User: A glycine, with no side chain to offer, sits in a helix among the many charged residues of this site on a RidA family protein from Bacillaceae. What does a nanobody need to bind there?

Target: MEVIKGNLPNLGPLSVAVKKNQMFYTSVIPVYRDGSFETGDFTKQAELAFGNLQILAEDAGGSLRDIVQVTVYLTDIHDTPKMNEVWKEFFQDPYPNRATLGISSLTVPDLKIELVATAIIEQD

Starting nanobody: QVQLVESGGGLVQAGGSLRLSCAASGFSSKIIRTAWYRQAPGKEREWVAAINTGDGITKYADSVKGRFTISRDNAKNTVYLQMNSLKPEDTAVYYCYVLSKDVYWGQGTQVTVSA

In silico complex, binder last:
């Protein structure tokens, strides 16, 4: 199993992303390379979270086009329209499979979004 | 040392055109995505357009589709925003955004569209 670090900090007893064979698994939050969190409005947080997903997919030898499924966790489900606008900044048809869920909280206070994603990244 | 150099802003009449440039240098890692954002006085920053380096896919905000074109010159490591049919509502500071191993922002270039 290969650990994919990108440039993101490790914030606990976990790997930010892993790859085994062609399967890529990650969870991403709106965190900067220096470990600070984006705690601004929802759109700023979502843009950073999806940007982090893109960094990790590229570091694994793939791209956002290899993402097959994303589960989107929102601390306020009413942010779904704003999330859809950011989603269109990063993805295009054919879109990844997606679930979008409202949750009570994330581990870090003031964070509004976390993404859990899987990809199939073929070896050359 | 990473540098983003924006140029091409200025004053233009409604219906006119401008071409913005963002020259990127000093990156030790692959540039993954380049985008343009803009912010008018008293308003939130908004996304305008983006281009992915790998697959070349371009995307646009609804407010600029059909009028603006983003493109990349790989040899010069430069991204362009061709802005046609400009409207007073396009008046803003335009910021270059680069995604690589981190997120980088330019200093911004002013675009002013007079009626």
């Amino acid at each position: 199993m290969e650990v994919i670090k990108g440039n993101l900090p490790n914030l606990g007893p976990l790997s930010v992303a892993v790859k085994k064979n062609q399967m890529f698994y990650t969870s991403v939050i709106p965190v900067y390379r220096d470990g600070s969190f984006e705690t601004g409005d929802f759109t700023k947080q979502a843009e950073l979270a999806f940007g982090n997903l893109q960094i990790l997919a590229e570091d694994a030898g793939g791209s956002l086009r290899d993402i097959v499924q994303v589960t989107v966790y929102l601390t306020d489900i009413h942010d779904t329209p704003k999330m859809n606008e950011v989603w269109k900044e990063f993805f295009q048809d054919p879109y990844p499979n997606r679930a979008t869920l409202g949750i009570s909280s994330l581990t870090v206070p003031d964070l509004k979004i976390e993404l859990v994603a899987t990809a199939i990244i073929e070896q050359d | 040392q990473v540098q983003l150099v924006e140029s091409g802003g200025g004053l233009v009449q409604a219906g006119g055109s401008l071409r913005l440039s963002c020259a990127a240098s000093g990156f030790s890692s692959k540039i993954i995505r380049t985008a343009w954002y803009r912010q008018a006085p008293g308003k939130e920053r908004e996304w305008v357009a983006a281009i992915n380096t790998g697959d070349g896919i371009t995307k646009y905000a609804d407010s600029v589709k059909g009028r603006f074109t983003i493109s990349r010159d790989n040899a010069k490591n430069t991204v362009y925003l061709q802005m046609n049919s400009l409207k007073p509502e396009d008046t803003a500071v335009y910021y270059c955004y680069v995604l690589s191993k981190d997120v980088y922002w330019g200093q911004g270039t002013q675009v002013t569209v007079s009626a």

Reply: In the starting model, that glycine, target Gly51, lies under Leu99 of the binder's CDR3 loop. CDR1 meets target Gln54, Ile55 and Glu58, while CDR2 reaches target Arg65 and the stretch from Lys88 to Gln92. Numbering is sequential along each chain, with no antibody scheme. All structures and effects on binding here are computed, not measured. Each mutant is compared with the best design so far, called the reference.

User: If the binder carries Lys101 to Asn, does its binding get stronger?

Reply: Yes, it is predicted to get stronger. This CDR3 residue still touches target Asn7 and now also meets target Arg33, whose backbone gains a hydrogen bond from binder Asp102. Removing a positive charge probably eases the approach to that arginine. This mutant becomes the reference.

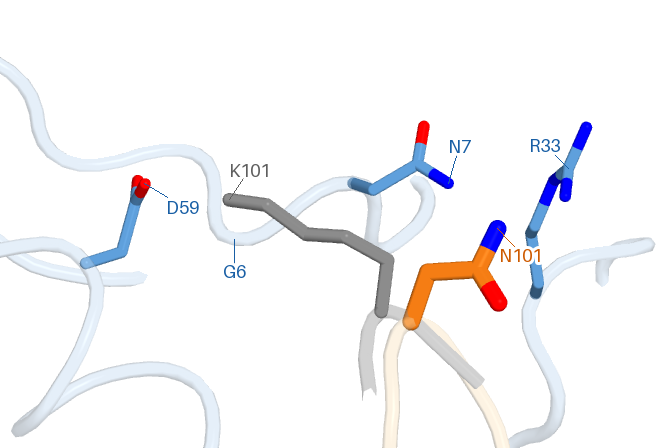
Lys101 to Asn near target Asn7 and Arg33, with the old side chain gray, the new one orange and target residues blue. In every panel, a dashed line is a polar contact in that particular model; the text goes by what most predictions agree on, which may be fewer bonds.

User: Describe the binding consequence of Asp55 to Asn in brief.

Reply: A steep predicted decline. Asp55 in CDR2 forms a salt bridge with target Arg65, and with the neutral amide the binder has no reliable placement. The two side chains are similar in size, so the charge seems to matter. Asp55 stays.

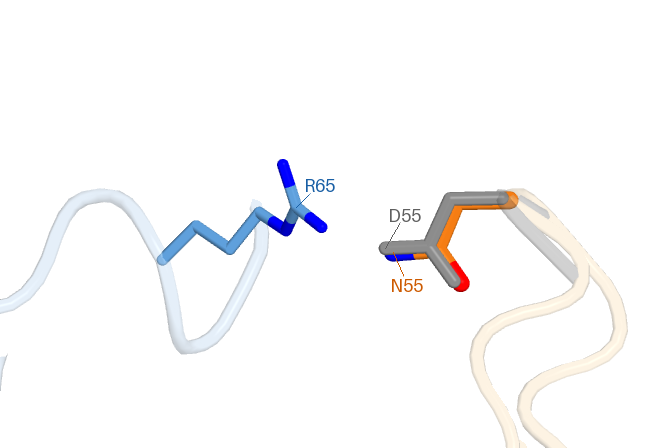
Asp55 to Asn, overlaid on the reference pose beside target Arg65.

User: Do Arg33 to Gln, Lys59 to Trp and Asn101 to Gln make a better or a worse binder?

Reply: A far worse one in the prediction, so none is kept. In the reference, binder Arg33 and Lys59 hydrogen-bond to the target backbone at Glu89 and Phe91 respectively, and binder Asn101 touches target Arg33. The mutant cannot be placed with confidence, and the three effects cannot be separated.

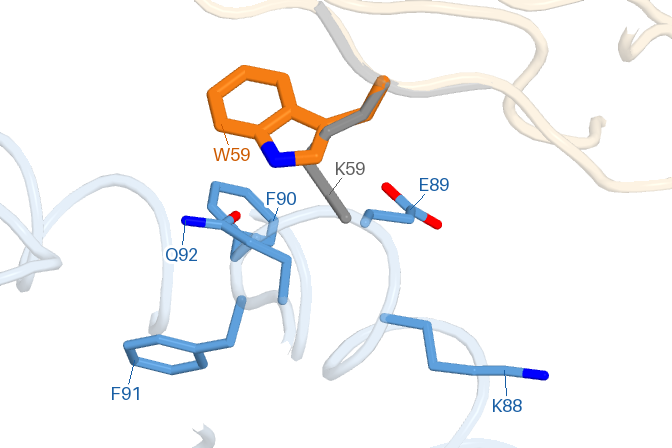
Lys59 to Trp, overlaid on the reference pose beside target Lys88 through Gln92.

User: Does Gly54 to Lys do anything to binding at all?

Reply: Yes, it strengthens predicted binding. The CDR2 glycine has no consistent partner, whereas lysine reaches a target loop and hydrogen-bonds to the backbone of Gly61 and Gly62. Backbone carbonyls are natural acceptors for its amino group. This is the new reference.

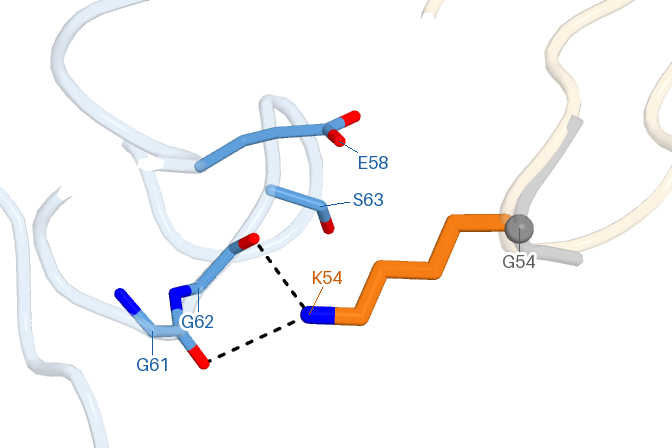
Gly54 to Lys with target Glu58, Gly61, Gly62 and Ser63.

User: Is the mutant with Ile32 to Arg, Thr34 to Met and Lys59 to His predicted to bind more strongly?

Reply: Yes, it appears to, and all three carry forward. In CDR1, Arg32 keeps isoleucine's packing against target Ile55 and Glu58, adding salt bridges to Glu58 and Asp59 and a backbone hydrogen bond to Gln54. Binder position 34 has no regular contact before or after. His59 in CDR2 bonds to the target backbone at Glu89 instead of Lys88 and Phe91, and rests against Phe90 through Gln92. The charge pairing is a plausible source of the gain, though this mutant does not isolate it.

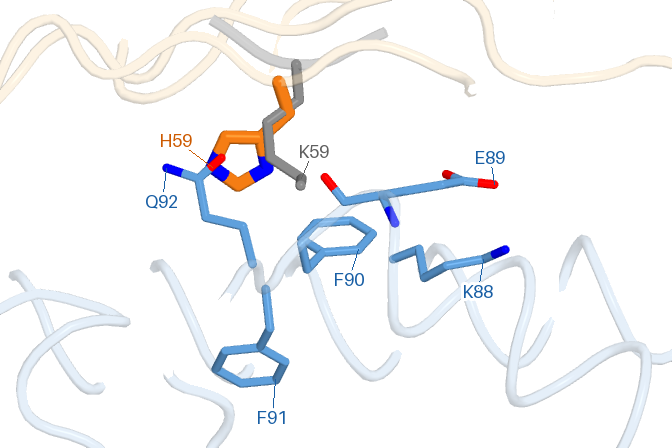
Lys59 to His with target Lys88 through Gln92.

User: Say what Asn52 to Asp plus Val103 to Leu does to the interaction.

Reply: The pair tightens the modelled interaction and joins the reference. In CDR3, valine only grazes target Leu48, while the longer leucine lies against both Glu47 and Leu48. In CDR2, Asp52 gives up a hydrogen bond to target Gln54 and sits near the like-charged Glu58, which hardly explains a gain. Elsewhere, binder Arg33 now bonds to target Gln54 and framework Trp47 to target Glu85, while binder Tyr37 loses its contacts.

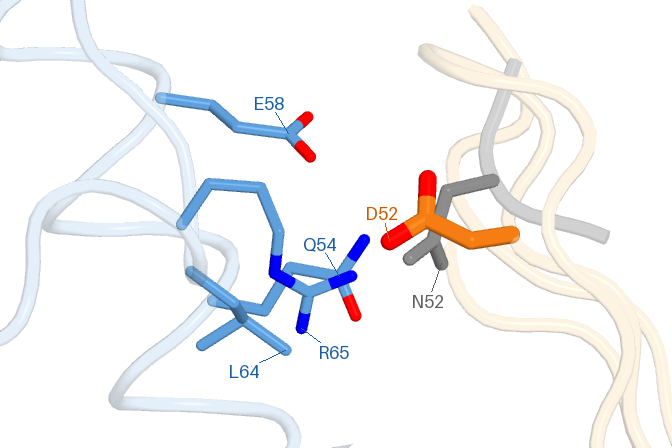
Asn52 to Asp with target Gln54, Glu58, Leu64 and Arg65.

User: If the binder carries Arg32 to Leu and His59 to Lys, does binding get stronger?

Reply: No, it is expected to weaken instead, so the reference stands. Leucine still lies along the helix but cannot form the salt bridges to target Glu58 and Asp59. Lys59 trades histidine's bonds to the target backbone at Lys88 and Phe91 for bonds to the Glu89 backbone and Gln92. The lost charge pairing may be the larger cost, but either edit could contribute.

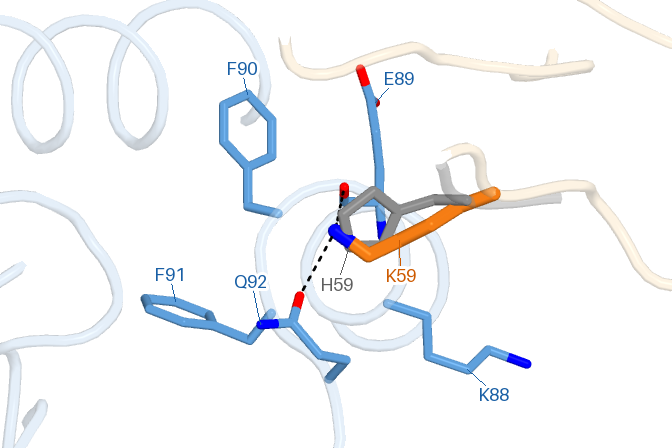
His59 to Lys with target Lys88 through Gln92.

User: Sum up the binding consequence of Leu99 to Ser.

Reply: A large computed decline. Leucine covers target Gly51, Gln54 and Ile55, while serine makes no lasting contact. A glycine leaves a hollow on a helix surface, and serine is probably too short and polar to fill it. Leu99 stays.

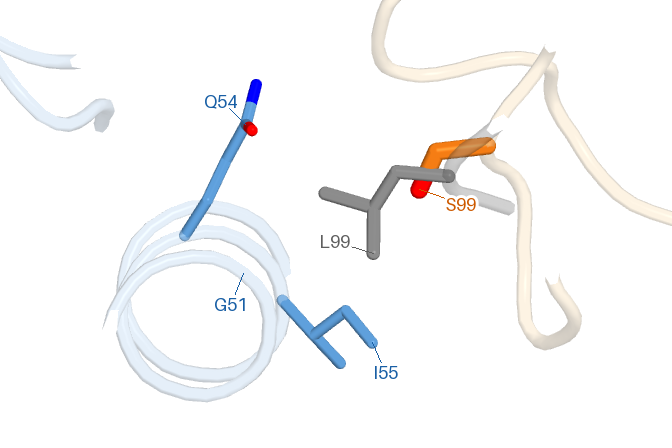
Leu99 to Ser with target Gly51, Gln54 and Ile55.

User: Is the binder better or worse with Arg32 to Tyr and His59 to Arg?

Reply: Worse, by prediction, and both are dropped. The tyrosine packs along the helix and hydrogen-bonds to target Asp59, but the salt bridges are gone. Binder Arg59 retains packing around target Glu89 yet brings its positive charge close to target Arg65. Lost attraction and added repulsion may both count.

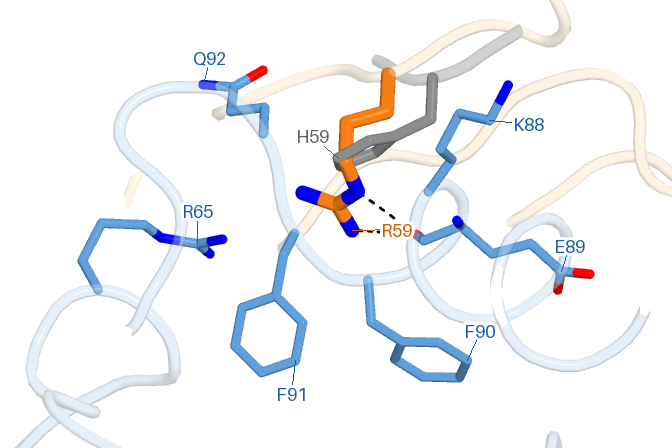
His59 to Arg with target Arg65 and Lys88 through Gln92.

User: Do Arg33 to Lys, Leu99 to Met and Asp102 to Leu together affect binding?

Reply: Yes, they greatly weaken it in the model, and none carries forward. Lys33 forms a salt bridge with target Glu89 but lacks arginine's hydrogen bonds to that residue's backbone and to target Gln54. Met99 loses touch with target Ile55, and Leu102 loses both target Tyr32 and the bond to the target Arg33 backbone. Even the conservative-looking edits shed specific contacts.

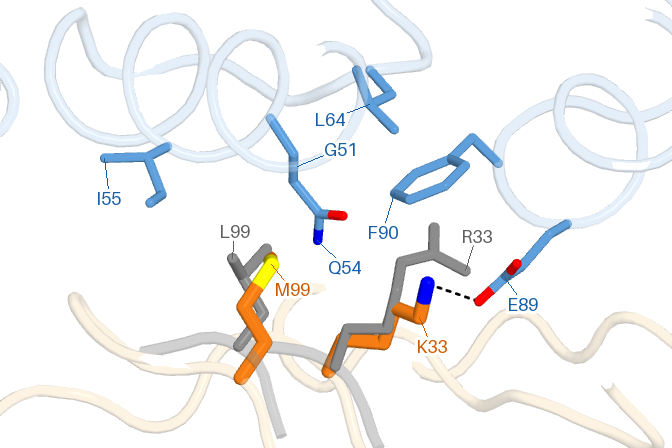
Arg33 to Lys and Leu99 to Met with target Gly51, Gln54, Ile55, Glu89 and Phe90.

User: Is a mutant with Lys54 to Gly, Ile57 to Asp and Tyr97 to Arg predicted to bind more strongly?

Reply: No, it appears to bind much more weakly, leaving the reference unchanged. Gly54 gives up the hold on the target's Gly62 loop, reversing an earlier gain. Asp57 in CDR2 replaces packing against target Arg65 and Gln92 with a salt bridge and a hydrogen bond. Arg97 in CDR3 swaps tyrosine's packing and hydrogen bond at target Glu89 for a salt bridge. The new ion pairs apparently do not repay the losses.

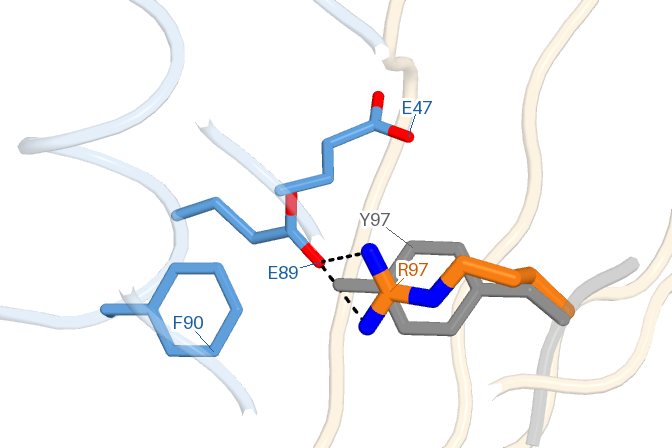
Tyr97 to Arg with target Glu47, Glu89 and Phe90.

User: Say what Arg32 to Thr does to the interaction.

Reply: It loosens the predicted interaction sharply. Threonine touches target Gln54 and Glu58 but misses Ile55 and forms no salt bridges with Glu58 or Asp59. As a lone edit, it suggests that arginine's reach and charge matter here. Arg32 stays.

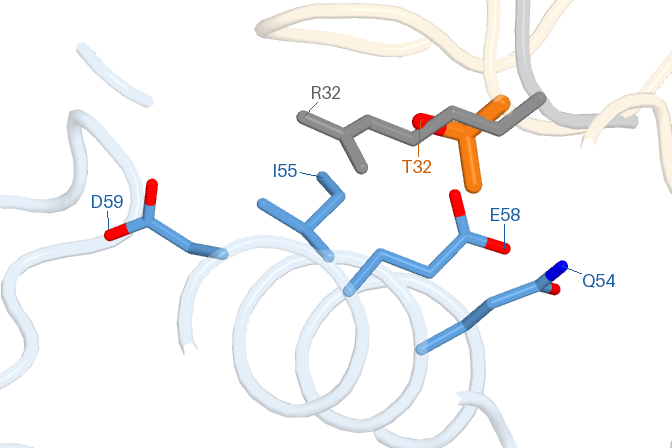
Arg32 to Thr with target Gln54, Ile55, Glu58 and Asp59.

User: With Arg32 to Glu, Tyr97 to His and Leu99 to Val, does binding get stronger?

Reply: No, it is predicted to become far weaker, and the edits are discarded. No trustworthy pose emerges, so only the old contacts offer clues. Glutamate would face the acidic target Glu58 and Asp59, histidine might lose tyrosine's grip on target Glu89, and valine might fall short of target Gly51.

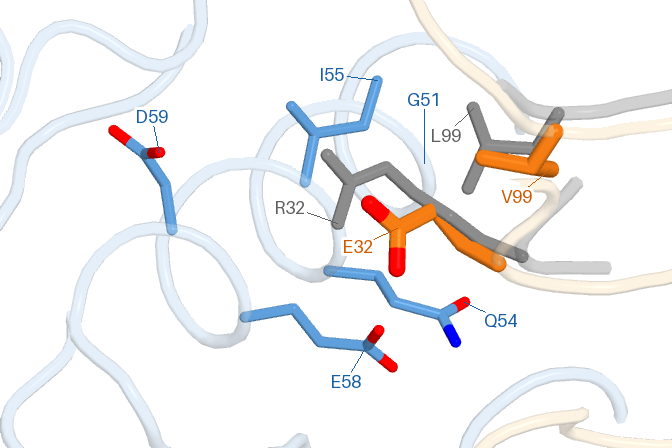
Arg32 to Glu and Leu99 to Val with target Gly51, Gln54, Ile55, Glu58 and Asp59.

User: What is the predicted binding consequence of Asn101 to Asp?

Reply: Negligible. Aspartate keeps the contact with target Arg33 and adds a salt bridge to it. Perhaps the cost of drawing the charges out of water offsets their attraction. The reference keeps Asn101.

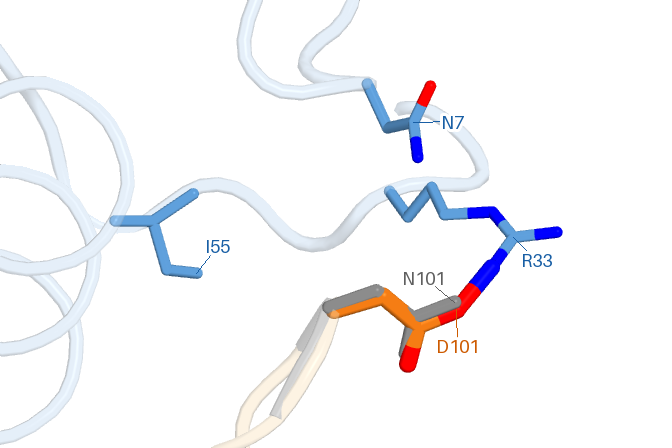
Asn101 to Asp with target Asn7, Arg33 and Ile55.

User: Do Asp52 to Asn and Lys54 to Ser turn this into a better or a worse binder?

Reply: A much worse binder, as computed, so neither is adopted. Asn52 recovers its hydrogen bond to target Gln54 and removes the like-charge pairing with Glu58. Ser54, however, loses lysine's contacts with target Glu58, Gly62 and Ser63. That fits the earlier benefit of Lys54, although position 52 may share responsibility.

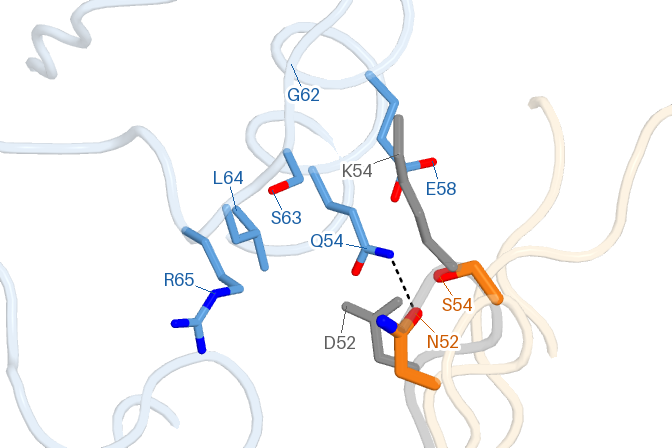
Asp52 to Asn and Lys54 to Ser with target Gln54, Glu58, Gly62 and Ser63.

User: Does Leu99 to Pro with Leu103 to Ile do anything to binding?

Reply: Yes, it severely weakens modelled binding, so both leucines stay. Pro99 no longer holds against target Gly51, Gln54 and Ile55, and Ile103 meets target Tyr32 instead of Glu47 and Leu48. Proline's constrained backbone may reshape CDR3 as well as removing packing.

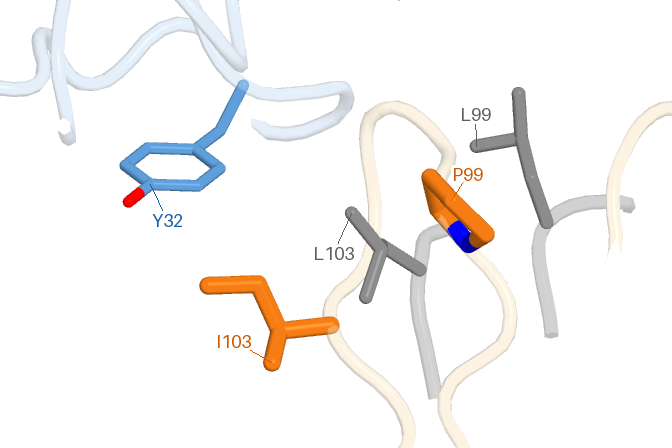
Leu103 to Ile and Leu99 to Pro with target Tyr32, the reference binder overlaid on the mutant's pose.

User: Is the Ala35 to Tyr mutant predicted to bind more strongly?

Reply: No, it appears to bind far more weakly. This CDR1 alanine just brushes target Glu89. Tyrosine reaches target Phe90, but binder Trp47, Ile57 and His59 each lose a contact, with target Glu85, Gln92 and Phe91 respectively. The ring probably crowds its neighbours out of position. Ala35 stays.

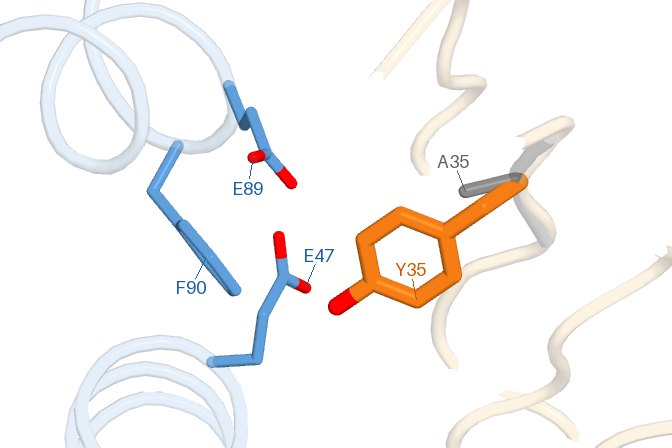
Ala35 to Tyr with target Glu47, Glu89 and Phe90.

User: Say what Leu103 to Gly does to the interaction.

Reply: It loosens the predicted interaction, and the leucine is retained. Glycine has no side chain to rest against target Glu47 and Leu48, and it may also make CDR3 floppier. This supports a role for nonpolar packing here.

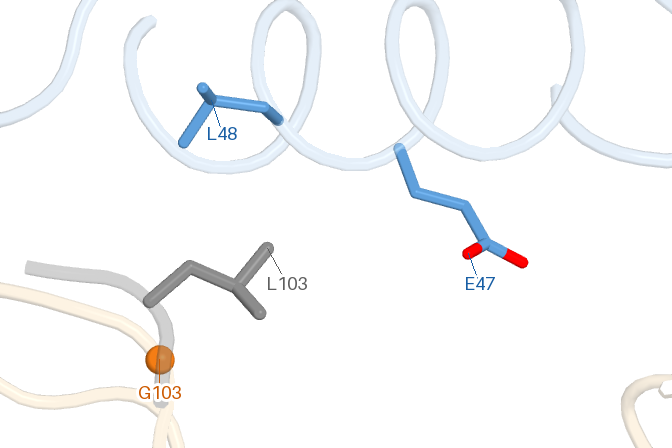
Leu103 to Gly with target Glu47 and Leu48.

User: If the binder carries Leu99 to Phe, does its binding get stronger?

Reply: No, it is expected to weaken greatly, so the edit is dropped. Phenylalanine still touches target Gly51 and Ile55 but loses Gln54, and framework contacts with target Lys82 and Glu85 are lost. The rigid ring probably fits the hollow poorly and shifts the binder.

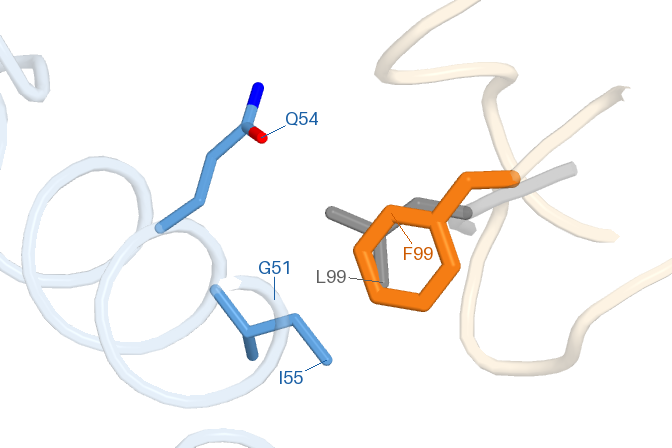
Leu99 to Phe with target Gly51, Gln54 and Ile55.

User: Which design is best overall?

Reply: The one combining Ile32 to Arg, Thr34 to Met, Asn52 to Asp, Gly54 to Lys, Lys59 to His, Lys101 to Asn and Val103 to Leu. It is predicted to bind far better than the start, with a confidently modelled interface.

Final nanobody: QVQLVESGGGLVQAGGSLRLSCAASGFSSKIRRMAWYRQAPGKEREWVAAIDTKDGITHYADSVKGRFTISRDNAKNTVYLQMNSLKPEDTAVYYCYVLSNDLYWGQGTQVTVSA

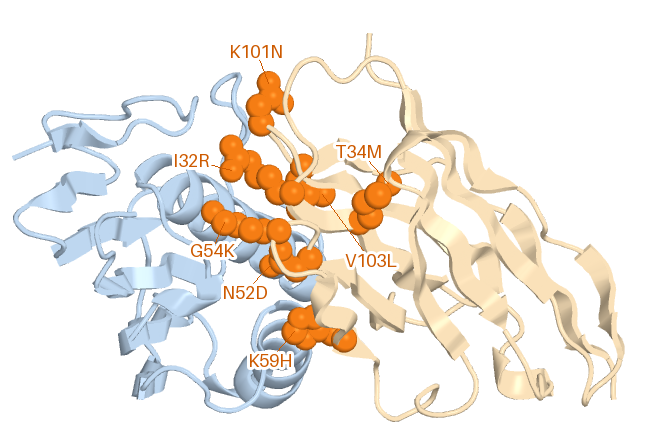
The whole final complex, with the target pale blue, the binder pale orange and side chains that differ from the start as orange spheres.

User: What does this target want from a binder?

Reply: The predictions favor fitted nonpolar packing surrounded by matched charges. At the centre, they favor binder Leu99 over target Gly51, where both serine and phenylalanine fare badly, and binder Leu103 against target Glu47 and Leu48. Around these, they favor binder Arg32 facing target Glu58 and Asp59, binder Lys54 reaching the target's Gly62 loop, and binder Asp55 paired with target Arg65. Near target Arg33, binder position 101 does better with asparagine than lysine, and aspartate serves about as well as asparagine.

Binder Arg33, His59 and Tyr97 supply hydrogen bonds and packing around target Glu89, though they are edited only in combination, so their individual worth is uncertain. The bond from framework Trp47 to target Glu85 vanishes in many poorer mutants and may signal a well-seated binder.

The predictions argue against shortening the side chains at binder positions 32, 54, 99 and 103, neutralizing Asp55, or putting a bulky ring at 35 or 99. An extra salt bridge does not by itself ensure a predicted gain, especially when it replaces existing packing and hydrogen bonds.